Interviewer: What surface does this antibody Fv cover on its target, the HicA family toxin of a type II toxin-antitoxin system from Campylobacter concisus?

Designer: It spans arginine-bearing strands and loops, a hydrophobic stretch and a neighbouring helix. The structures and binding effects described here all come from computation, with nothing measured.

Interviewer: The target sequence is MPYEDRVDKLVKKIRKSIKNVRFDDLKKILEAIGYDCIKRNTGSHHTFRKEGHLPLVIPKANPVNPAYVRIVLEVYDNHTSL

The starting antibody is VH: EVQLQQSGPELVKPGASVKMSCKASGYLSKPADDHWVKQKPGQGLEWIGYIQTDKPDKKYNEKFKGKATLTSDKSSSTAYMELSSLTSEDSAVYYCARYDDEYYWGQGTLVTVSA VL: DIVMTQSPATLSVTPGDRVSLSCRASQSGSAFYHWYRQKSHESPRLLIKYLSIRASGIPSRFSGSGSGSDFTLSINSVEPEDVGVYYCQNVYQMPMTFGSGTKLEIK

Predicted starting complex, target first:
Amino acid sequence: MPYEDRVDKLVKKIRKSIKNVRFDDLKKILEAIGYDCIKRNTGSHHTFRKEGHLPLVIPKANPVNPAYVRIVLEVYDNHTSL
Amino acid sequence: EVQLQQSGPELVKPGASVKMSCKASGYLSKPADDHWVKQKPGQGLEWIGYIQTDKPDKKYNEKFKGKATLTSDKSSSTAYMELSSLTSEDSAVYYCARYDDEYYWGQGTLVTVSA
Amino acid sequence: DIVMTQSPATLSVTPGDRVSLSCRASQSGSAFYHWYRQKSHESPRLLIKYLSIRASGIPSRFSGSGSGSDFTLSINSVEPEDVGVYYCQNVYQMPMTFGSGTKLEIK
């Protein structure tokens, strides 16, 4: 409950500006809706897995490319419908 | 960079089973899903299911439960699909596709079921 | 199951034409749709992932867009190598489903 409230606030902040979004913010959102983050030993990309869904492979960059921010926001919006 | 090599064509009789393979090569350090897709001659694409490379998890299209069995061998980087109780409706090209940060497709395995 | 409806079924064009291929999902509200091209006697090749992200090695003449349940693949200047069948794919929920395809031909 309290951690979901923090994630909701983070999502609202990101919707106002999808530029300059940190990777760790996207990670927090995805983990809050049931994704597990799997880091590779040698790569800059992180894989997020959730049962019944294709993995999301997101570059660890600062800032993250807005195209990936839009994907994460869509995943967040859809998690209540599923 | 990743390449998927599928096993050769199969000519089989109705009622038999067939097991085909999909061997991955190249850069393989990422967790991935190995998907299987059916395409009957001159027709569209139909998703069968997937098996994960990094966890013992798999999912099937309900239509293919009892028809297809997905397995894998991590040490050889090979995924397998077995089709059972074959009928003429199973005659198709079967593709494997690996999803990680891109999609890599094998060349397909032709299965022909003929009496 | 999500039904993916593609139109037109066949599109005959001249090289250099700007074309748009349509796909409609039976449900709305997701960016989880992919586009593939399949050339004759070849496996499918991913063109666009997640609505609008070009796959590696795909030329900039390909772009994807859409909202709600309506999605478009655009080719801003068709080349002869673009001949093939184009499929949209739902990866939003299981089972993952493909559209029936749009065949792109050169006049």
């Amino acid at each position: 409950m309290p951690y979901e409230d923090r994630v909701d606030k983070l999502v609202k902040k990101i919707r106002k500006s999808i530029k300059n979004v940190r990777f760790d913010d996207l990670k927090k959102i995805l983990e809050a809706i049931g994704y597990d983050c799997i880091k590779r030993n040698t790569g800059s990309h992180h894989t997020f897995r959730k049962e019944g869904h294709l993995p999301l492979v997101i570059p660890k960059a600062n800032p993250v490319n807005p195209a990936y921010v839009r994907i994460v926001l869509e995943v967040y919006d859809n998690h209540t419908s599923l | 960079e990743v390449q998927l090599q599928q096993s050769g064509p199969e000519l089989v009789k109705p009622g038999a089973s067939v097991k085909m393979s999909c061997k991955a090569s190249g850069y393989l350090s990422k967790p991935a899903d190995d998907h299987w897709v059916k395409q009957k001659p001159g027709q569209g694409l139909e998703w069968i299911g997937y098996i994960q490379t990094d966890k013992p998890d798999k999912k099937y299209n309900e239509k293919f439960k009892g028809k297809a069995t997905l397995t894998s061998d991590k040490s050889s980087s090979t995924a397998y699909m077995e089709l059972s109780s074959l009928t003429s409706e199973d005659s198709a090209v079967y593709y494997c596709a690996r999803y990680d940060d891109e999609y890599y497709w094998g060349q397909g395995t032709l299965v022909t079921v003929s009496a | 199951d999500i039904v993916m409806t593609q139109s037109p079924a066949t599109l005959s064009v001249t090289p250099g034409d700007r074309v748009s291929l349509s796909c409609r999902a039976s449900q709305s509200g997701s960016a989880f749709y992919h586009w593939y091209r399949q050339k004759s006697h070849e496996s499918p090749r991913l063109l666009i992932k997640y609505l609008s992200i070009r796959a590696s090695g795909i030329p900039s003449r390909f772009s994807g867009s859409g909202s709600g349940s309506d999605f478009t693949l655009s080719i801003n200047s068709v080349e002869p190598e673009d001949v093939g069948v184009y499929y949209c794919q739902n990866v939003y929920q299981m089972p993952m489903t493909f559209g029936s395809g749009t065949k792109l031909e050169i006049k």

How do we refer to positions?

Designer: Numbering is sequential along each chain. H: and L: mark the heavy and light chains, and target residues have no prefix. Each variant is compared with the template, the best design so far.

Interviewer: What does H:P31D+H:D100E+H:D101E+L:S30T do?

Designer: It ranks higher and becomes the template. In CDR-H1, H:Pro31 lies against Arg40 and Thr47, whereas H:Asp31 rests on Ile38 and forms a salt bridge with Arg49. In CDR-H3, position 101 shifts from Val57 to His45, while position 100 still only grazes Val57. L:Thr30 keeps the backbone hydrogen bond to Glu74 but leaves Asn78. The new charge pair plausibly helps, though no mutation is tested alone.

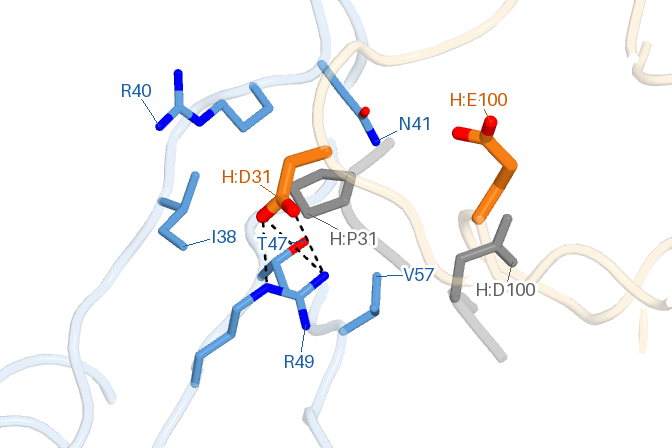
H:P31D and H:D100E near Ile38, Arg40, Arg49 and Val57, with old side chains gray, new ones orange and target residues blue. Here and below, any dashes link polar atoms that lie close in one sampled model; only those that persist from model to model count as bonds in the text.

Interviewer: And H:D31Y+H:Q52S+L:I53V+L:Y92F?

Designer: This variant ranks lower. H:Tyr31 keeps Ile38 but cannot form the salt bridge to Arg49, although H:Ser52 and H:Asp57 now bond to that arginine. The smaller L:Val53 retains Tyr68 and loses Ala67, and L:Phe92 lacks the hydroxyl for bonding to Asn78. Any of these losses could contribute.

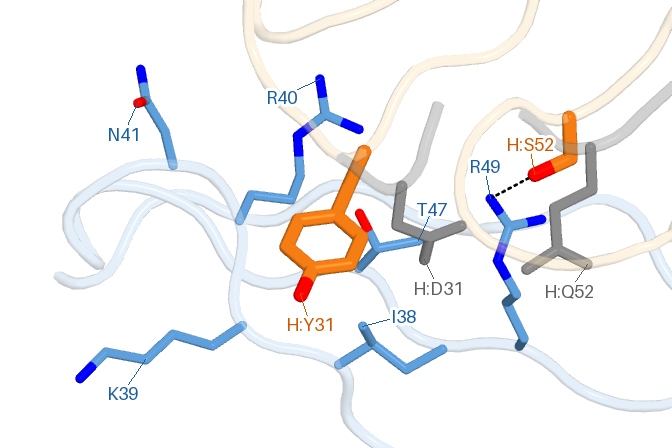
H:D31Y and H:Q52S with Ile38, Arg40 and Arg49.

Interviewer: How about H:D31N+H:Y50D+L:G29E+L:Y50H?

Designer: It ranks far lower, and no reliable complex is predicted, so the new contacts are unknown. The mutations remove the charge that pairs with Arg49 and replace L:Tyr50, which lies against Ile71. They also add acids near Leu54 and Glu74, where a negative charge may be unwelcome.

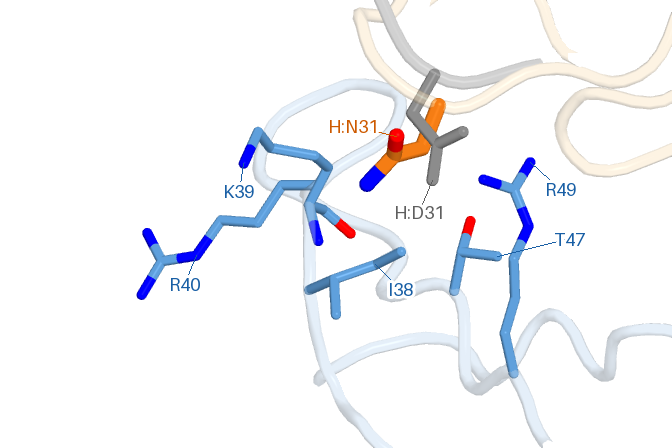
The site of H:D31N, with Ile38, Arg40 and Arg49.

Interviewer: What happens with H:Y27F+L:G29L+L:Y50D?

Designer: It is predicted to diminish binding sharply. In CDR-L2, L:Asp50 hardly reaches Ile71, and a small charged group is a poor substitute for a ring against a hydrophobic side chain. L:Leu29 finds no stable partner, and L:Thr30 and L:Phe32 lose contacts with Glu74. H:Phe27 preserves the Thr42 contact, so the light chain seems the likelier cause.

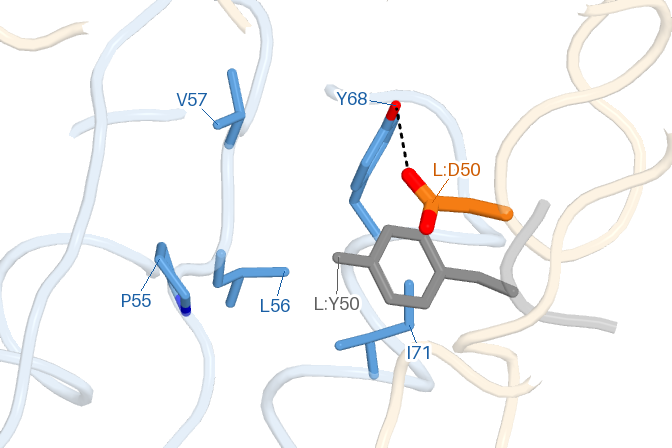
L:Y50D with Leu56, Tyr68 and Ile71.

Interviewer: And H:S29D+H:Q52Y+H:D54E+L:M94F?

Designer: This set is predicted to boost binding and is carried forward. Where H:Ser29 simply hydrogen-bonds to Asn41, H:Asp29 bonds to its backbone and forms a salt bridge with Arg40, which H:Asp31 now pairs with too. H:Tyr52 adds a hydrogen bond to the existing Arg49 contact. L:Phe94 covers His53 and Leu54 as methionine does, and position 54 of the heavy chain stays clear of the target. Closer engagement of the arginines is a reasonable explanation.

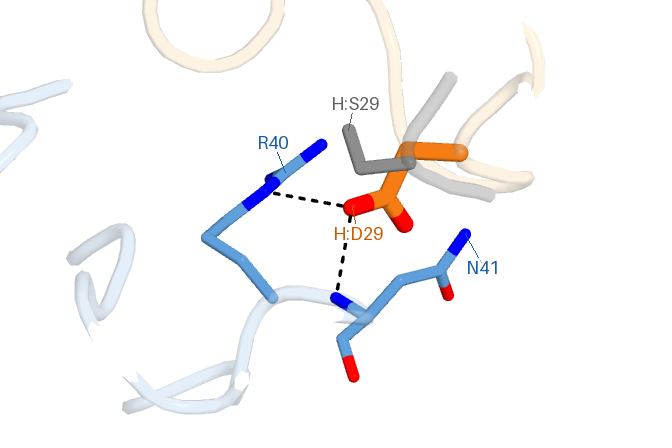
H:S29D beside Arg40 and Asn41.

Interviewer: What about L:S52T alone?

Designer: It ranks about level, so the template stays. Serine and threonine both merely brush Ala67, and the extra methyl group apparently finds little to do.

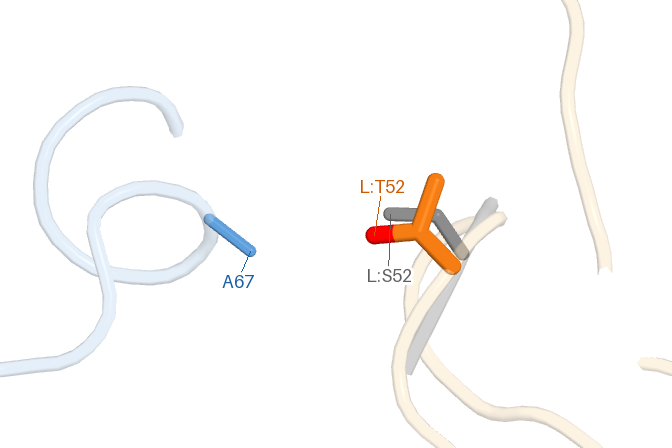
L:S52T beside Ala67.

Interviewer: How does H:Y27L+H:Y52W+L:A31L+L:Y50R fare?

Designer: It ranks much lower. H:Leu27 loses the tyrosine's contact with Asn41, and its loop neighbours also lose contacts there. H:Trp52 lies against Arg49 without the hydrogen bond, and L:Leu31 gives up alanine's backbone bond to Glu74. L:Arg50 keeps Ile71 and adds Leu54 and the Pro55 backbone, but placing a charge among hydrophobic residues may be costly.

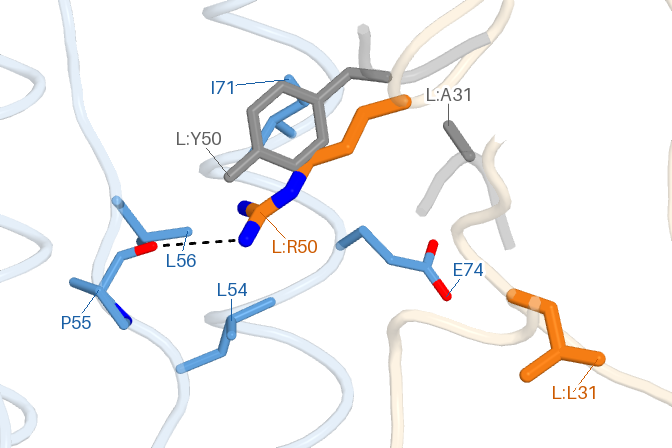
L:Y50R and L:A31L with Leu54, Pro55, Ile71 and Glu74.

Interviewer: And H:Y27R+H:Y52F+L:Y50H+L:Y92L?

Designer: The prediction is diminished binding. H:Arg27 makes no lasting contact, and CDR-H1 again loosens from Asn41. H:Phe52 has no hydroxyl to offer Arg49. L:His50 still meets Ile71, and position 92 remains marginal, so the clearest losses are in the heavy chain.

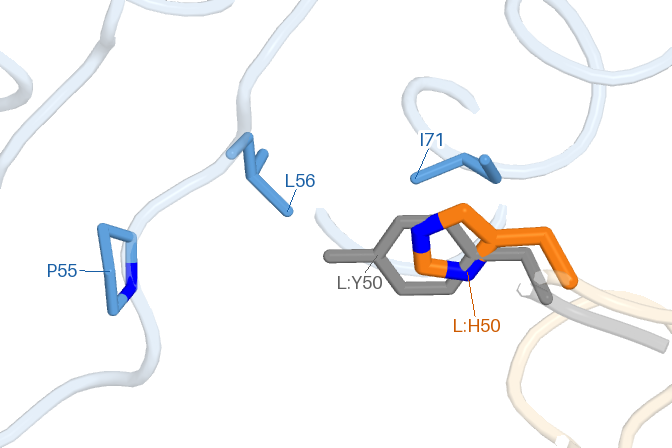
L:Y50H with Pro55, Leu56 and Ile71.

Interviewer: What comes of H:Y27R+H:D33P+L:F32Y+L:F94W?

Designer: It ranks below the template. H:Pro33 abandons a salt bridge to Arg49, H:Lys55 brings a like charge near that arginine, and the Asn41 contacts fall away. L:Tyr32 bonds to the Leu54 backbone but loses Ile71 and Glu74. L:Trp94 adds backbone hydrogen bonds with Gly52 and His53, which apparently cannot offset the rest.

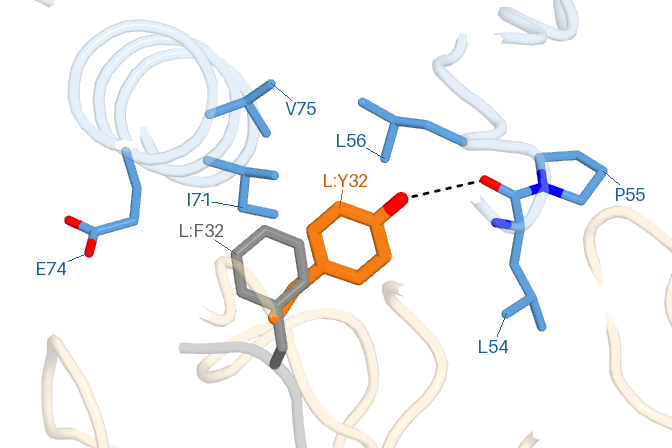
L:F32Y with Leu54, Leu56, Ile71, Glu74 and Val75.

Interviewer: What does L:M96L do by itself?

Designer: Predicted binding is essentially unchanged, and the mutation is not kept. Either hydrophobic side chain in this CDR-L3 position rests on Leu54. Elsewhere, H:Tyr27 slips off Asn41 and H:Tyr99 off Pro55.

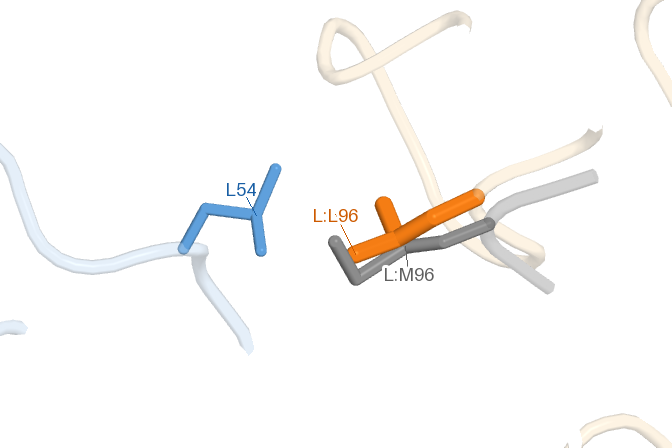
L:M96L beside Leu54.

Interviewer: And H:K58T+L:A31L+L:Y92F?

Designer: That ranks higher and is the new template. In CDR-L1, L:Leu31 trades the backbone bond to Glu74 for packing against Arg70, Ile71 and Glu74. Heavy position 58 has no stable contact either way, and L:Phe92 only skims Leu54. Better coverage of the helix may explain the gain, but it depends on context, since the same leucine scarcely meets the target in the variant containing L:Y50R.

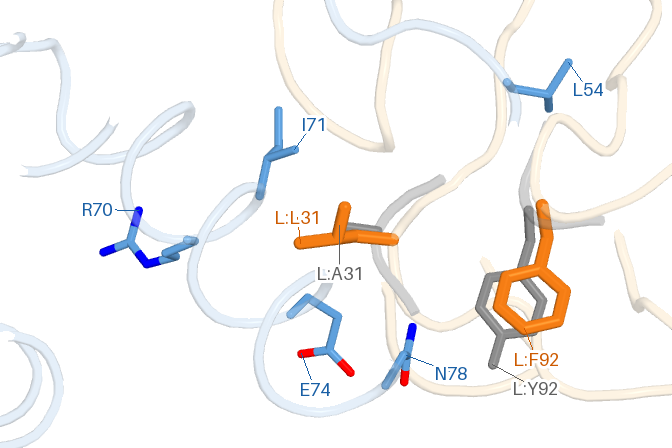
L:A31L and L:Y92F with Leu54, Arg70, Ile71, Glu74 and Asn78.

Interviewer: How about H:Y27F+H:E101P+L:K49R?

Designer: It is predicted to diminish binding greatly. H:Pro101 keeps His45 but loses glutamate's hydrogen bond to Thr42, and H:Phe27 leaves Thr42 too. The salt bridges from H:Asp29 to Arg40 and H:Asp31 to Arg49 disappear, although H:Glu100 picks up Arg40. Framework residue L:Arg49 bonds to Tyr68 just as lysine does, which points toward the heavy-chain mutations.

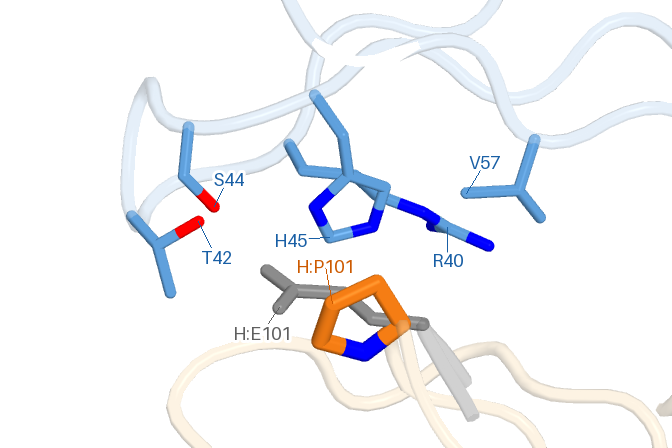
H:E101P with Arg40, Thr42 and His45.

Interviewer: What about H:A32D+L:T30N+L:I53F+L:V91F?

Designer: This one ranks far lower, with no trustworthy binding position. In the template, L:Ile53 fits against Ala67 and Tyr68, L:Thr30 meets Glu74, and the other positions are peripheral. The larger side chains might crowd the interface, but there are no contacts to confirm that.

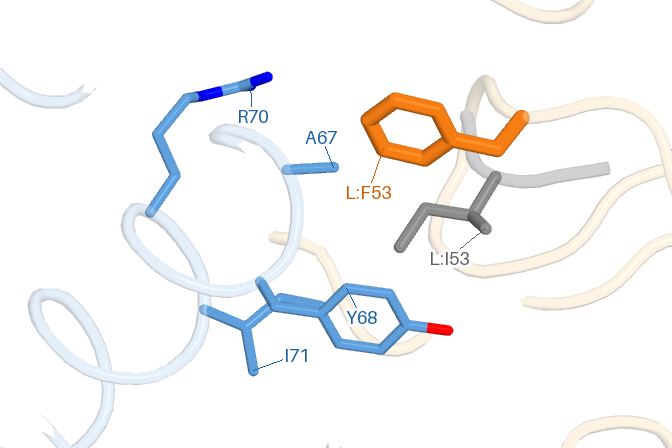
The site of L:I53F, with Ala67, Tyr68 and Ile71.

Interviewer: And L:M96L on the current template?

Designer: Here it is predicted to boost binding, and it is adopted. Leucine again sits on Leu54, while H:Asp31 gains packing against Arg49. The local contacts do not explain the difference from its earlier neutral result, but the benefit appears to depend on the other residues present.

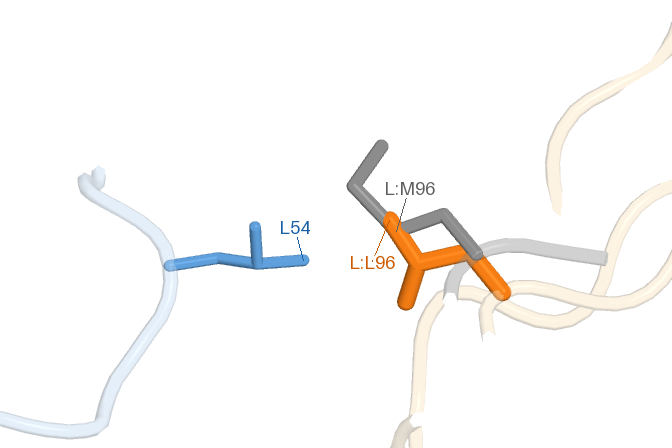
L:M96L and Leu54 in the updated template.

Interviewer: What does H:D29V+L:L31M+L:Y50R+L:V91A give?

Designer: It ranks far below the template, and the complex is too uncertain to interpret. Valine cannot make H:Asp29's salt bridge to Arg40, and both L:Leu31 and L:Tyr50, which cover Ile71, are replaced. Disturbing both patches together may be too much.

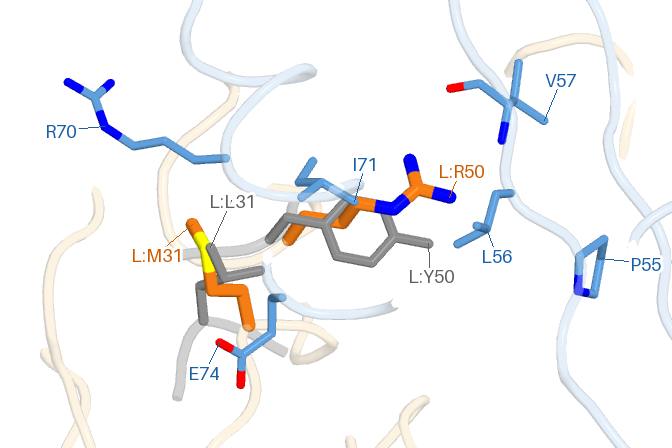
The sites of L:L31M and L:Y50R, with Leu56, Arg70, Ile71 and Glu74.

Interviewer: And H:D31N+H:D33L+L:L96N?

Designer: It ranks lower. H:Asn31 retains only Ile38, losing the salt bridges to Arg40 and Arg49, and H:Leu33 exchanges its Arg49 pairing for contact with Pro55. H:Asp29 loosens as well, and polar L:Asn96 hardly meets Leu54. Asparagine resembles aspartate in shape, so the missing charge probably matters.

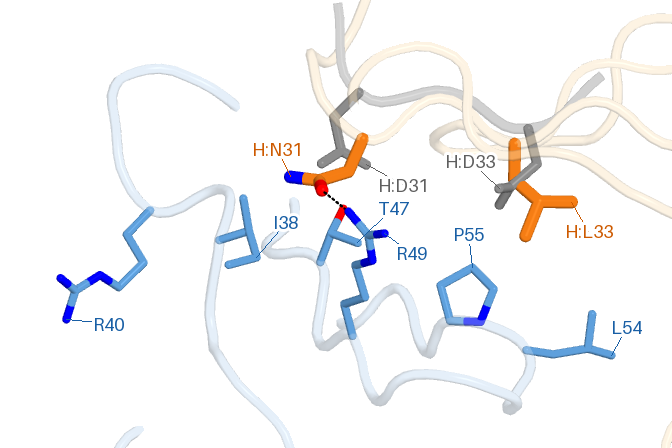
H:D31N and H:D33L with Ile38, Arg40, Arg49 and Pro55.

Interviewer: Which design is best overall?

Designer: The template that adopts L:M96L, which ranks far higher than the start and has a confidently predicted interface. It carries H:S29D+H:P31D+H:Q52Y+H:D54E+H:K58T+H:D100E+H:D101E and L:S30T+L:A31L+L:Y92F+L:M94F+L:M96L.

Its sequence is VH: EVQLQQSGPELVKPGASVKMSCKASGYLDKDADDHWVKQKPGQGLEWIGYIYTEKPDTKYNEKFKGKATLTSDKSSSTAYMELSSLTSEDSAVYYCARYEEEYYWGQGTLVTVSA VL: DIVMTQSPATLSVTPGDRVSLSCRASQSGTLFYHWYRQKSHESPRLLIKYLSIRASGIPSRFSGSGSGSDFTLSINSVEPEDVGVYYCQNVFQFPLTFGSGTKLEIK

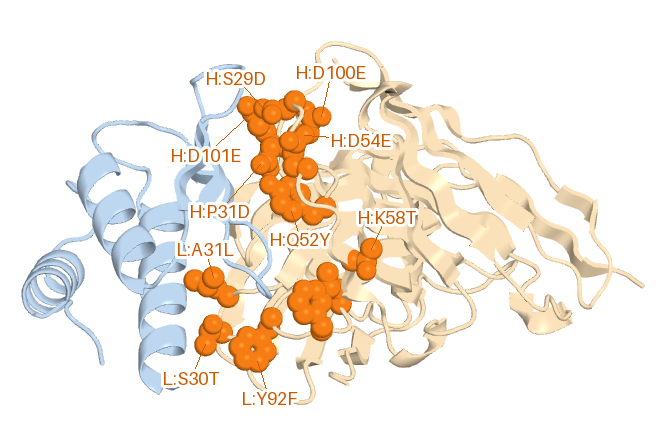
The final complex, with the target pale blue, the binder pale orange and side chains that differ from the start as orange spheres.

Interviewer: So what does this target want from a binder?

Designer: The predictions favor acids facing Arg40 and Arg49, supplied by H:Asp29, H:Asp31 and H:Asp33. Around them, H:Tyr52 lies against Arg49, and H:Glu101 hydrogen-bonds to Thr42 while touching His45.

The rest is mostly hydrophobic. L:Leu31, L:Phe32 and L:Tyr50 surround Ile71, L:Ile53 covers Ala67 and Tyr68, and L:Thr30 offers a hydrogen bond to Glu74. L:Phe94 and L:Leu96 meet Leu54, and H:Tyr99 covers Pro55 and Val57.

The predictions argue against neutralizing the CDR-H1 aspartates, putting charged or histidine side chains in place of L:Tyr50, or replacing H:Tyr27. Every such variant ranks lower, although each also carries other mutations, so these are patterns to follow with some caution.